# A nanobody against an SCP2 domain-containing protein

The surface covered by this nanobody lay across two helices and an intervening strand of an SCP2 domain-containing protein from Actinomycetota. It offered aliphatic and aromatic side chains, backbone groups and several positive charges.

Target sequence: MASVDECRQALHDLAARLDANAETRGKLDLDRTLACRVTDLGTAFHARLTGGRLVDITDGDDPKAKIALTAASDDLIALVTGKLDVTKAVASRQVSIKANPFDLLKLRKLL

Starting nanobody: EVQLVESGGGLVQAGGSLRLSCVASGIIPDDAVLAWYRQPPGNERDWVATIFRAMTQDADSVKGRFTVSRDNAKNTLYLQMNSLEPEDTATYYCWDADRQIWGQGTLVTVSS

Predicted starting complex, target first:
Amino acid sequence: MASVDECRQALHDLAARLDANAETRGKLDLDRTLACRVTDLGTAFHARLTGGRLVDITDGDDPKAKIALTAASDDLIALVTGKLDVTKAVASRQVSIKANPFDLLKLRKLL
Amino acid sequence: EVQLVESGGGLVQAGGSLRLSCVASGIIPDDAVLAWYRQPPGNERDWVATIFRAMTQDADSVKGRFTVSRDNAKNTLYLQMNSLEPEDTATYYCWDADRQIWGQGTLVTVSS
């Protein structure tokens, strides 16, 4: 079980990697609110995915977010650090992703 | 050139079930983003459900009642519709996000 601080730091590390990757940013044509719900900690984060960047990472849920990720703390960290295969995690219901099909098509480039 | 053909629509009483099929004329990749939409009479086309690999999602209006699935060997997308309500009356379309193509639609009418 990871801590809330570890999950928050992992999200900021992901944001830094997106800022550093101009090719990925150029292909990710989305401007969406995002929620990340951490099941075993009973907590959530919200942010905005815009211009291929992850910005405004904030503690707390956004129930109206257009993109939502739900995972346990260790799975969230493994996913954002690239150690967890997204396809297998979704198939085993380790991770749940909610997005409309247009957004999901664009997000597939990250998965 | 891939075409999508929906079938399985028809008239059904409220509380009933239907299973819609969408057959592609060519191979759809396993990682394609596929969806069902519906257009109620006189309204805009609304999202119903999405499938991407093993992940499925459905709209709140159909949650728990509709199930999307695919059979890659048959190149077919399905929509199982249970506990149908008159508000589900619409033309149902399948959609391939990668190719941005629609089927011609299949009409579902739910009578009270």

All structures and outcomes came from comparing computer predictions, and none was measured. Each candidate was made from the best design so far and judged against it. Replacements were always in the nanobody, and numbering runs sequentially along each chain, without an antibody scheme.

## Val33Glu

Val33, in CDR1, rested against the target's Pro101 and Leu105. With glutamate there, computed binding fell sharply. No reliable pose emerged, perhaps because this interface could not accommodate a charge beside nonpolar residues.

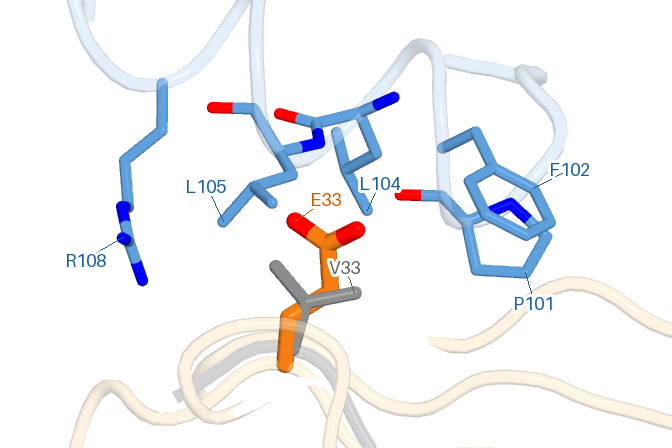
Val33Glu overlaid on the earlier pose near target Pro101, Leu105 and Arg108, with the old side chain gray, the new orange and target residues blue. Throughout, dashed lines are the polar contacts of just the one model drawn; only those that persist from model to model count as bonds in the text.

## Val33Glu, Phe52Trp and Gln57Asn

The next candidate combined Val33Glu with two CDR2 replacements. Phe52 had touched the target's Leu104, Arg108 and Leu111, while Gln57 hydrogen-bonded to the backbone of target Ala99. The predicted loss was large, and the pose uncertain. Val33Glu alone had done as much, so little could be learned about its companions.

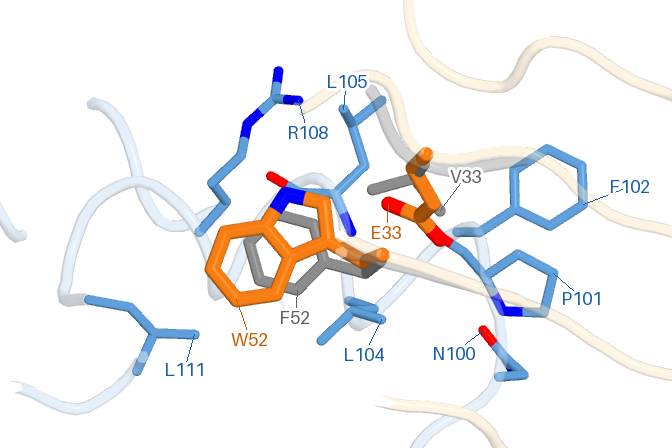
Val33Glu and Phe52Trp overlaid on the earlier pose near target Pro101, Leu104 and Arg108.

## Asp31Val, Gln57Asp and Asp98Glu

Three polar contacts were involved here: Asp31's backbone hydrogen bond and Asp98's salt bridge, both to target Arg108, and Gln57's bond to target Ala99. By the model, this candidate was far less likely to bind. It had no dependable pose, and the three effects could not be separated.

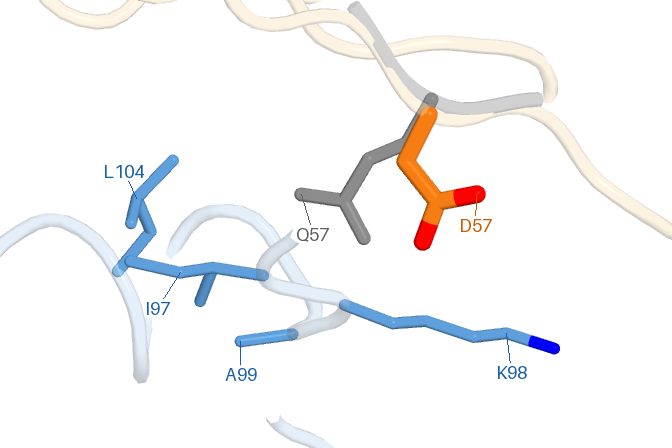
Gln57Asp overlaid on the earlier pose beside target Ile97, Lys98 and Ala99.

## Thr50Leu, Phe52Trp and Ala97Val

Thr50 in CDR2 lay against target Pro101, Phe52 against Leu104, Arg108 and Leu111, and Ala97 in CDR3 only grazed target Leu105. Enlarging all three brought a predicted gain, and the replacements were carried forward.

On the target, Leu50 now reached Pro101 and Leu104, Val97 met Pro101 and Leu105, and Trp52 spanned Val86, Thr87, Val90, Leu104 and Arg108. Gln57 also gained a hydrogen bond to the backbone of target Ile97. Fuller coverage of nonpolar surface probably helped, though this candidate could not apportion the credit.

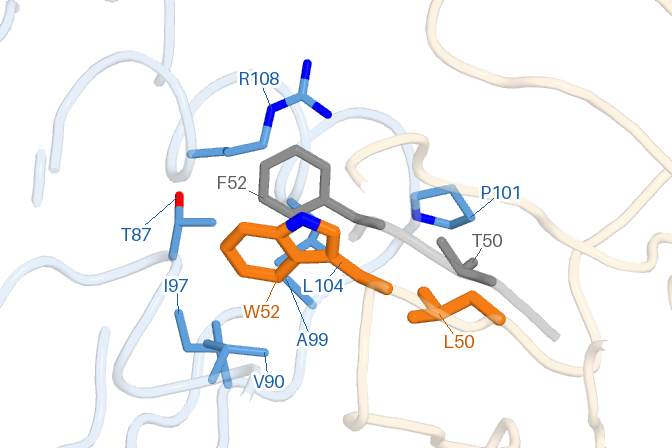
Phe52Trp and Thr50Leu among target Thr87, Val90, Pro101, Leu104 and Arg108.

## Trp52Phe

Trp52, which bridged both target helices, was returned to phenylalanine. Computed binding dropped steeply, and the model could not place the nanobody with confidence. In this background, the larger indole ring appeared necessary to span the gap.

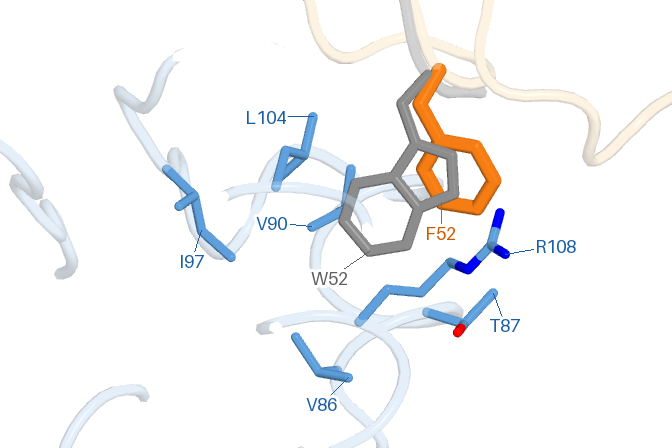
Trp52Phe overlaid on the earlier pose near target Val86, Val90, Leu104 and Arg108.

## Asp30Ser, Trp52Phe and Arg53Leu

The same reversion was joined by replacements at Asp30, which had no consistent target contact, and Arg53, which touched target Thr87 and Ala91. The set was predicted to be very harmful and gave no trustworthy pose. Losing tryptophan could account for that, leaving the other two unjudged.

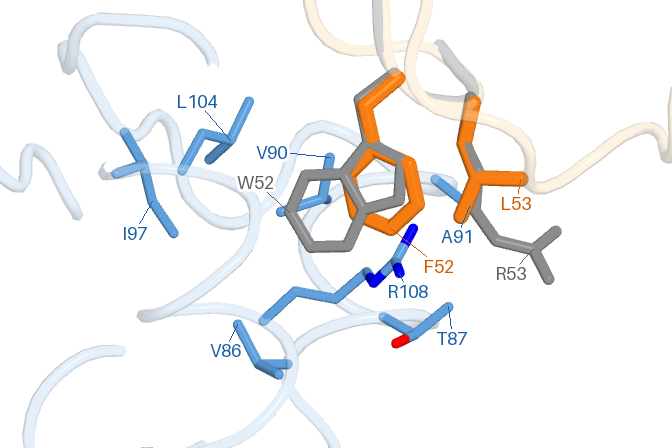
Trp52Phe and Arg53Leu overlaid on the earlier pose near target Thr87, Val90 and Ala91.

## Trp52Tyr

Tyrosine was next to take Trp52's place between the helices. The nanobody became much less likely to bind, by the model, and its position was unresolved. A hydroxyl on a single ring apparently could not substitute for the breadth of indole.

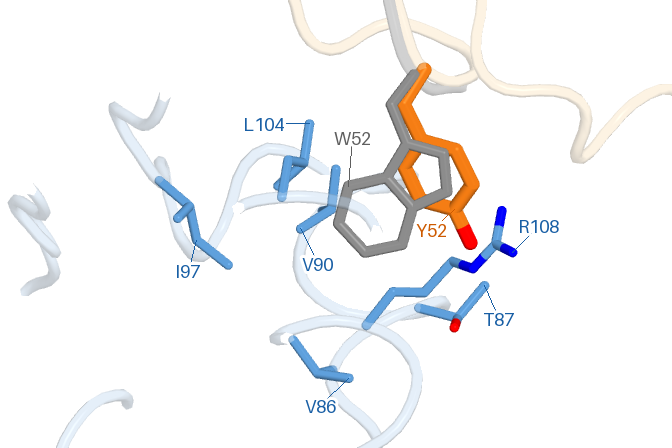
Trp52Tyr overlaid on the earlier pose near target Val86, Val90, Leu104 and Arg108.

## Leu50Lys

Leu50 sat against the target's Pro101 and Leu104. Lysine there produced a large predicted loss. No credible pose remained, plausibly because an ammonium group is costly to bury against hydrocarbon.

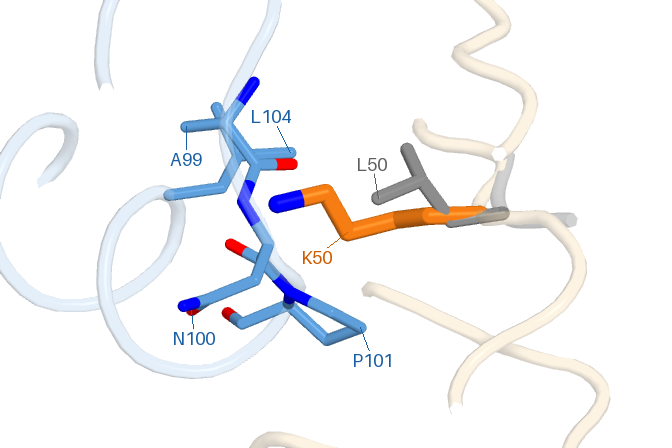
Leu50Lys overlaid on the earlier pose near target Pro101 and Leu104.

## Arg53Leu

Arg53, lying on target Thr87 and Ala91, was now replaced alone. Computed binding went up, and this became the best design so far. Leu53 kept both contacts and added target Val90, although Trp52 lost touch with Thr87. A compact, uncharged side chain probably suited this largely nonpolar helix face better.

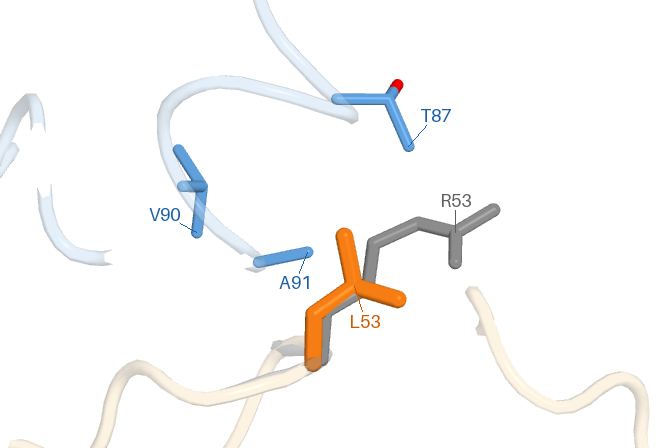
Arg53Leu against target Thr87, Val90 and Ala91.

## Leu50Ile, Ala54Tyr and Asp98Tyr

Leu50 touched target Pro101 and Leu104, Ala54 touched target Ala91 and Arg93, and Asp98 paired with target Arg108. Replacing them together was predicted to be strongly harmful.

Ile50 kept the same partners, Tyr54 added target Val90, and Tyr98 lay on target Leu105 and Arg108. However, the salt bridge was gone, and Trp52 no longer reached target Leu104 or Arg108. The new contacts seemingly failed to compensate for those lost.

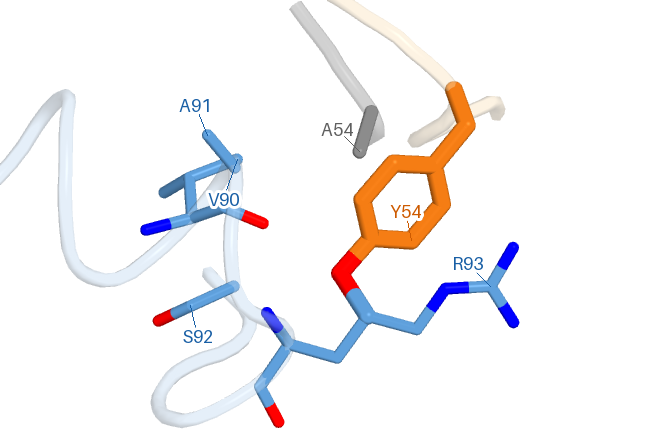
Ala54Tyr beside target Val90, Ala91 and Arg93.

## Gln57Asn

Gln57 hydrogen-bonded to the backbone of target Ile97 and Ala99 and leaned on Lys98. Shortening it to asparagine made binding more likely, by the model, and the replacement was kept.

Asn57 gave up the Ala99 bond, but neighboring Asp58 gained a backbone hydrogen bond to target Lys98, and Trp52 regained target Thr87. The shorter amide may have let CDR2 settle better along the strand.

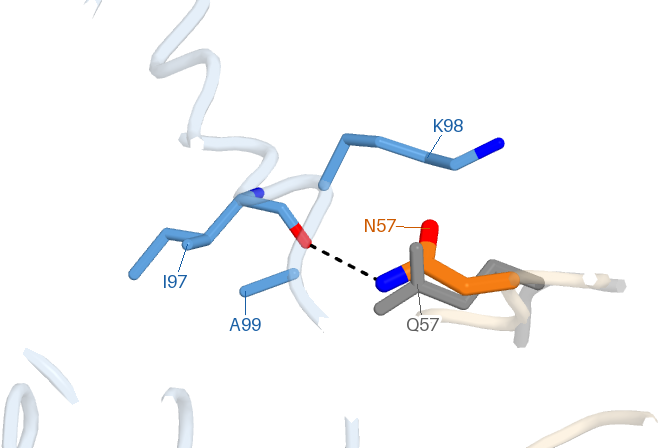
Gln57Asn alongside target Ile97, Lys98 and Ala99.

## Val33Glu in the revised interface

Val33 by now contacted target Leu104. This time glutamate was predicted to be harmless, though no improvement, and was not retained. Glu33 kept that contact and formed a salt bridge with target Arg108, while Val97 lost target Pro101. The remodelled interface could apparently hold a charge that the starting one could not.

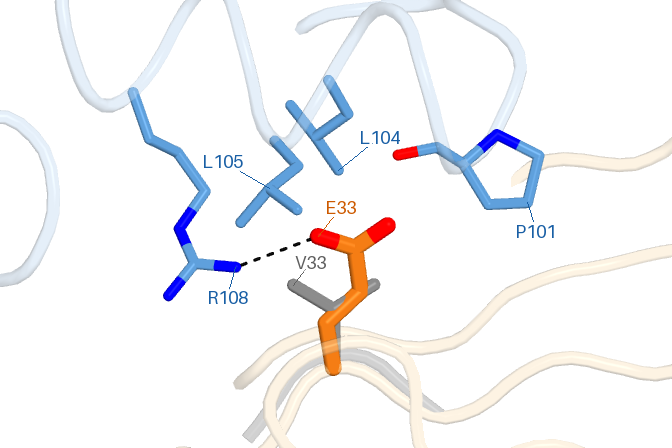
Val33Glu near target Leu104 and Arg108.

## Gln100Glu

Gln100, in CDR3, had no lasting contact with the target. Computed binding stayed about level with glutamate, so the best design so far stood. Glu100 made no lasting contact either, which probably explained the indifference.

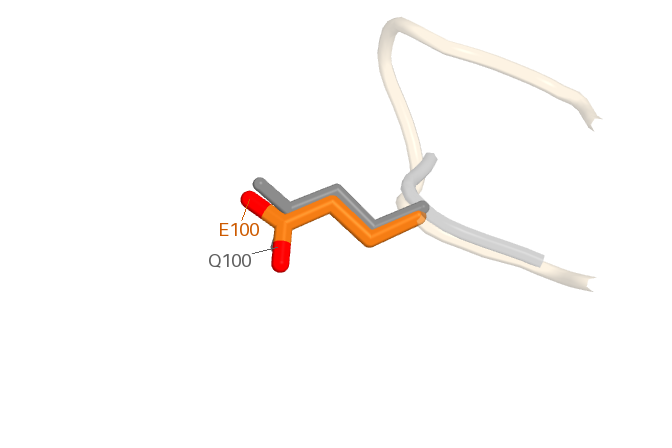
Gln100Glu, with no target residue close enough to be drawn.

## Val33Glu, Trp95Ile and Gln100Glu

Both glutamates, replacing Val33 on target Leu104 and the unengaged Gln100, were combined with a replacement of CDR3's Trp95, which touched target Phe102. The result was a predicted gain, and all three were carried forward.

Glu33 met target Pro101 and Leu104 and paired with Arg108. Target Phe102 kept contact with Ile95 and was newly met by the nanobody's Val97, Glu100 and Trp102. Removing a bulky ring may have let these residues close around it. Each glutamate had been neutral alone, but Trp95Ile was never isolated, so the gain belonged to the combination.

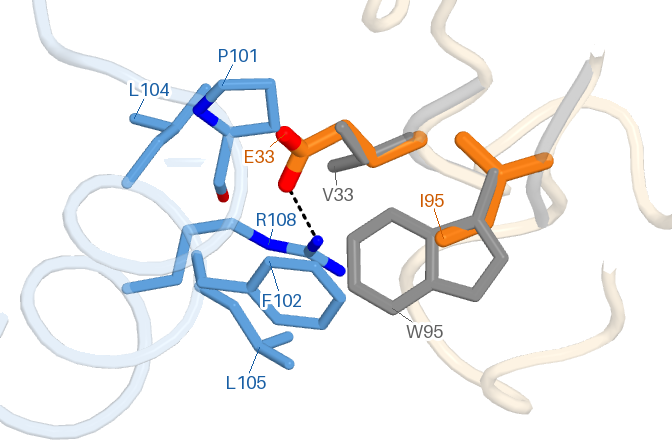
Val33Glu and Trp95Ile near target Pro101, Phe102, Leu104 and Arg108.

## Leu53Pro, Asn57Arg and Val97Ala

On the target, Leu53 covered Thr87, Val90 and Ala91, Asn57 bonded to the Ile97 backbone beside Lys98, and Val97 touched Pro101, Phe102 and Leu105. Computed binding went down heavily with the three replacements, leaving no reliable pose. Proline may have strained CDR2, arginine may have repelled target Lys98, and alanine offered less surface, but none was tested separately.

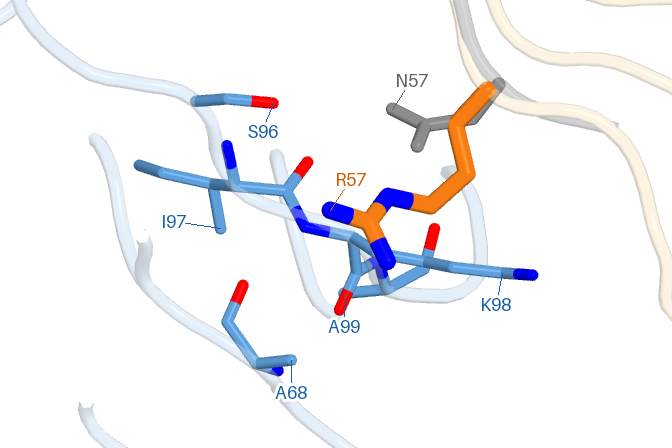
Asn57Arg overlaid on the earlier pose near target Ile97, Lys98 and Ala99.

## Val97Leu

Val97, against target Pro101, Phe102 and Leu105, was lengthened to leucine. The model saw essentially no change in binding, and valine stayed. Leu97 lost target Leu105, and Asp60 lost its salt bridge to target Lys98. The contacts did not explain why this cost so little.

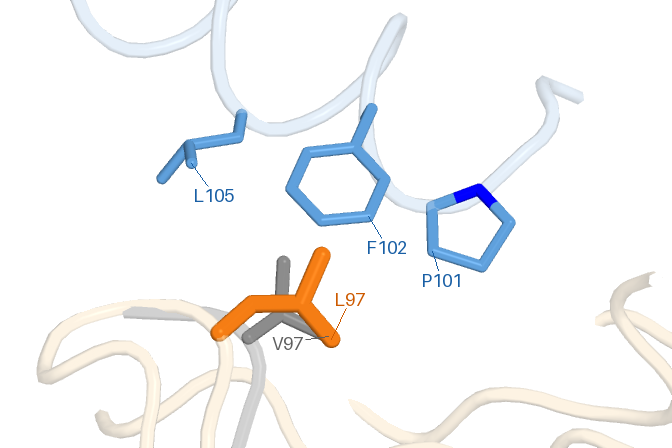
Val97Leu near target Pro101, Phe102 and Leu105.

## Leu50Ile, Trp52Tyr and Leu53Ile

These CDR2 residues together covered the target from Val86 to Ala91 on one helix and from Pro101 to Arg108 on the other. Replacing them gave a large predicted loss and no settled pose. Trp52Tyr had done the same alone earlier, so the isoleucines could not be blamed with any certainty.

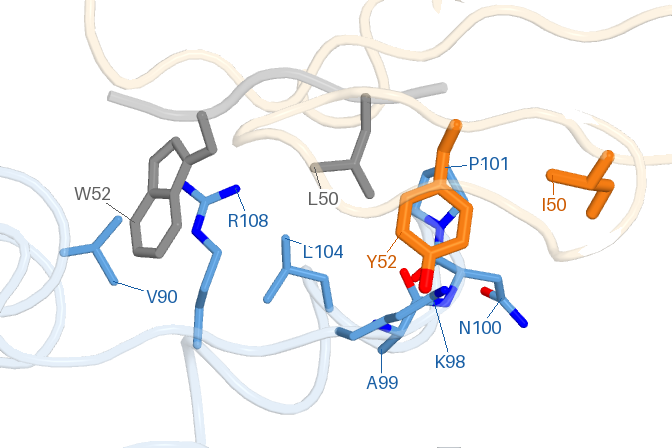
Trp52Tyr and Leu50Ile overlaid on the earlier pose near target Val90, Pro101 and Leu104.

## Leu50Met

Leu50, on target Pro101 and Leu104, became methionine. This was predicted to be about neutral and was not adopted. Met50 touched only Pro101, and Met55 also lost Leu104. Remaining nonpolar may have been enough at this position.

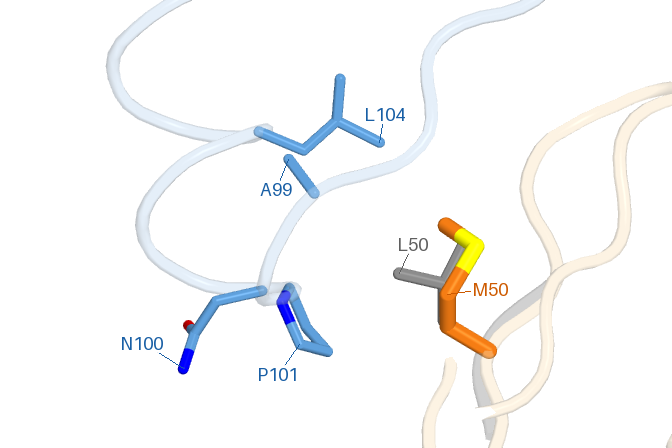
Leu50Met near target Pro101 and Leu104.

## What the predictions favored

The best design overall carried Val33Glu, Thr50Leu, Phe52Trp, Arg53Leu, Gln57Asn, Trp95Ile, Ala97Val and Gln100Glu. Its interface was confidently modelled, and it was predicted to be far more likely to bind than the starting nanobody.

Final nanobody: EVQLVESGGGLVQAGGSLRLSCVASGIIPDDAELAWYRQPPGNERDWVALIWLAMTNDADSVKGRFTVSRDNAKNTLYLQMNSLEPEDTATYYCIDVDREIWGQGTLVTVSS

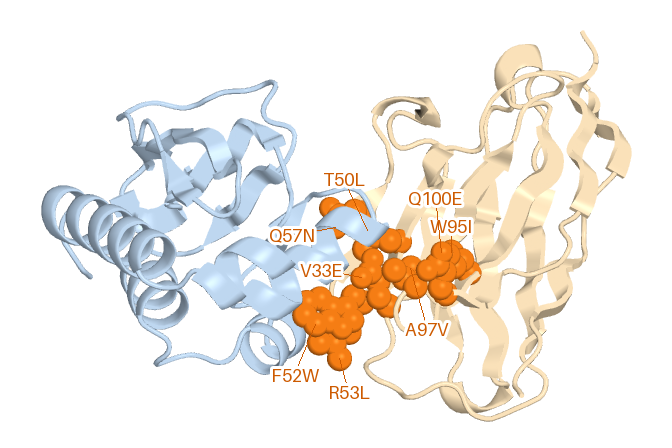
The final complex, with the target pale blue, the nanobody pale orange and side chains differing from the start as orange spheres.

The predictions favored nonpolar coverage of the target's two helices. Tryptophan at nanobody position 52 was the clearest requirement, linking target Val86 and Val90 to Leu104 and Arg108. Leucine at 53 suited target Val90 and Ala91, and leucine or methionine at 50 suited target Pro101. Around target Phe102, the favored design had isoleucine at 95 and valine at 97, where leucine served about equally.

Polar groups completed the fit. Asparagine at 57 bonded to the backbone of the target's strand, Glu33 and Asp98 paired with target Arg108, and Asp60 paired with target Lys98. The predictions argued against smaller rings at 52, lysine at 50, and glutamate at 33 before the surrounding interface had been reshaped to hold it.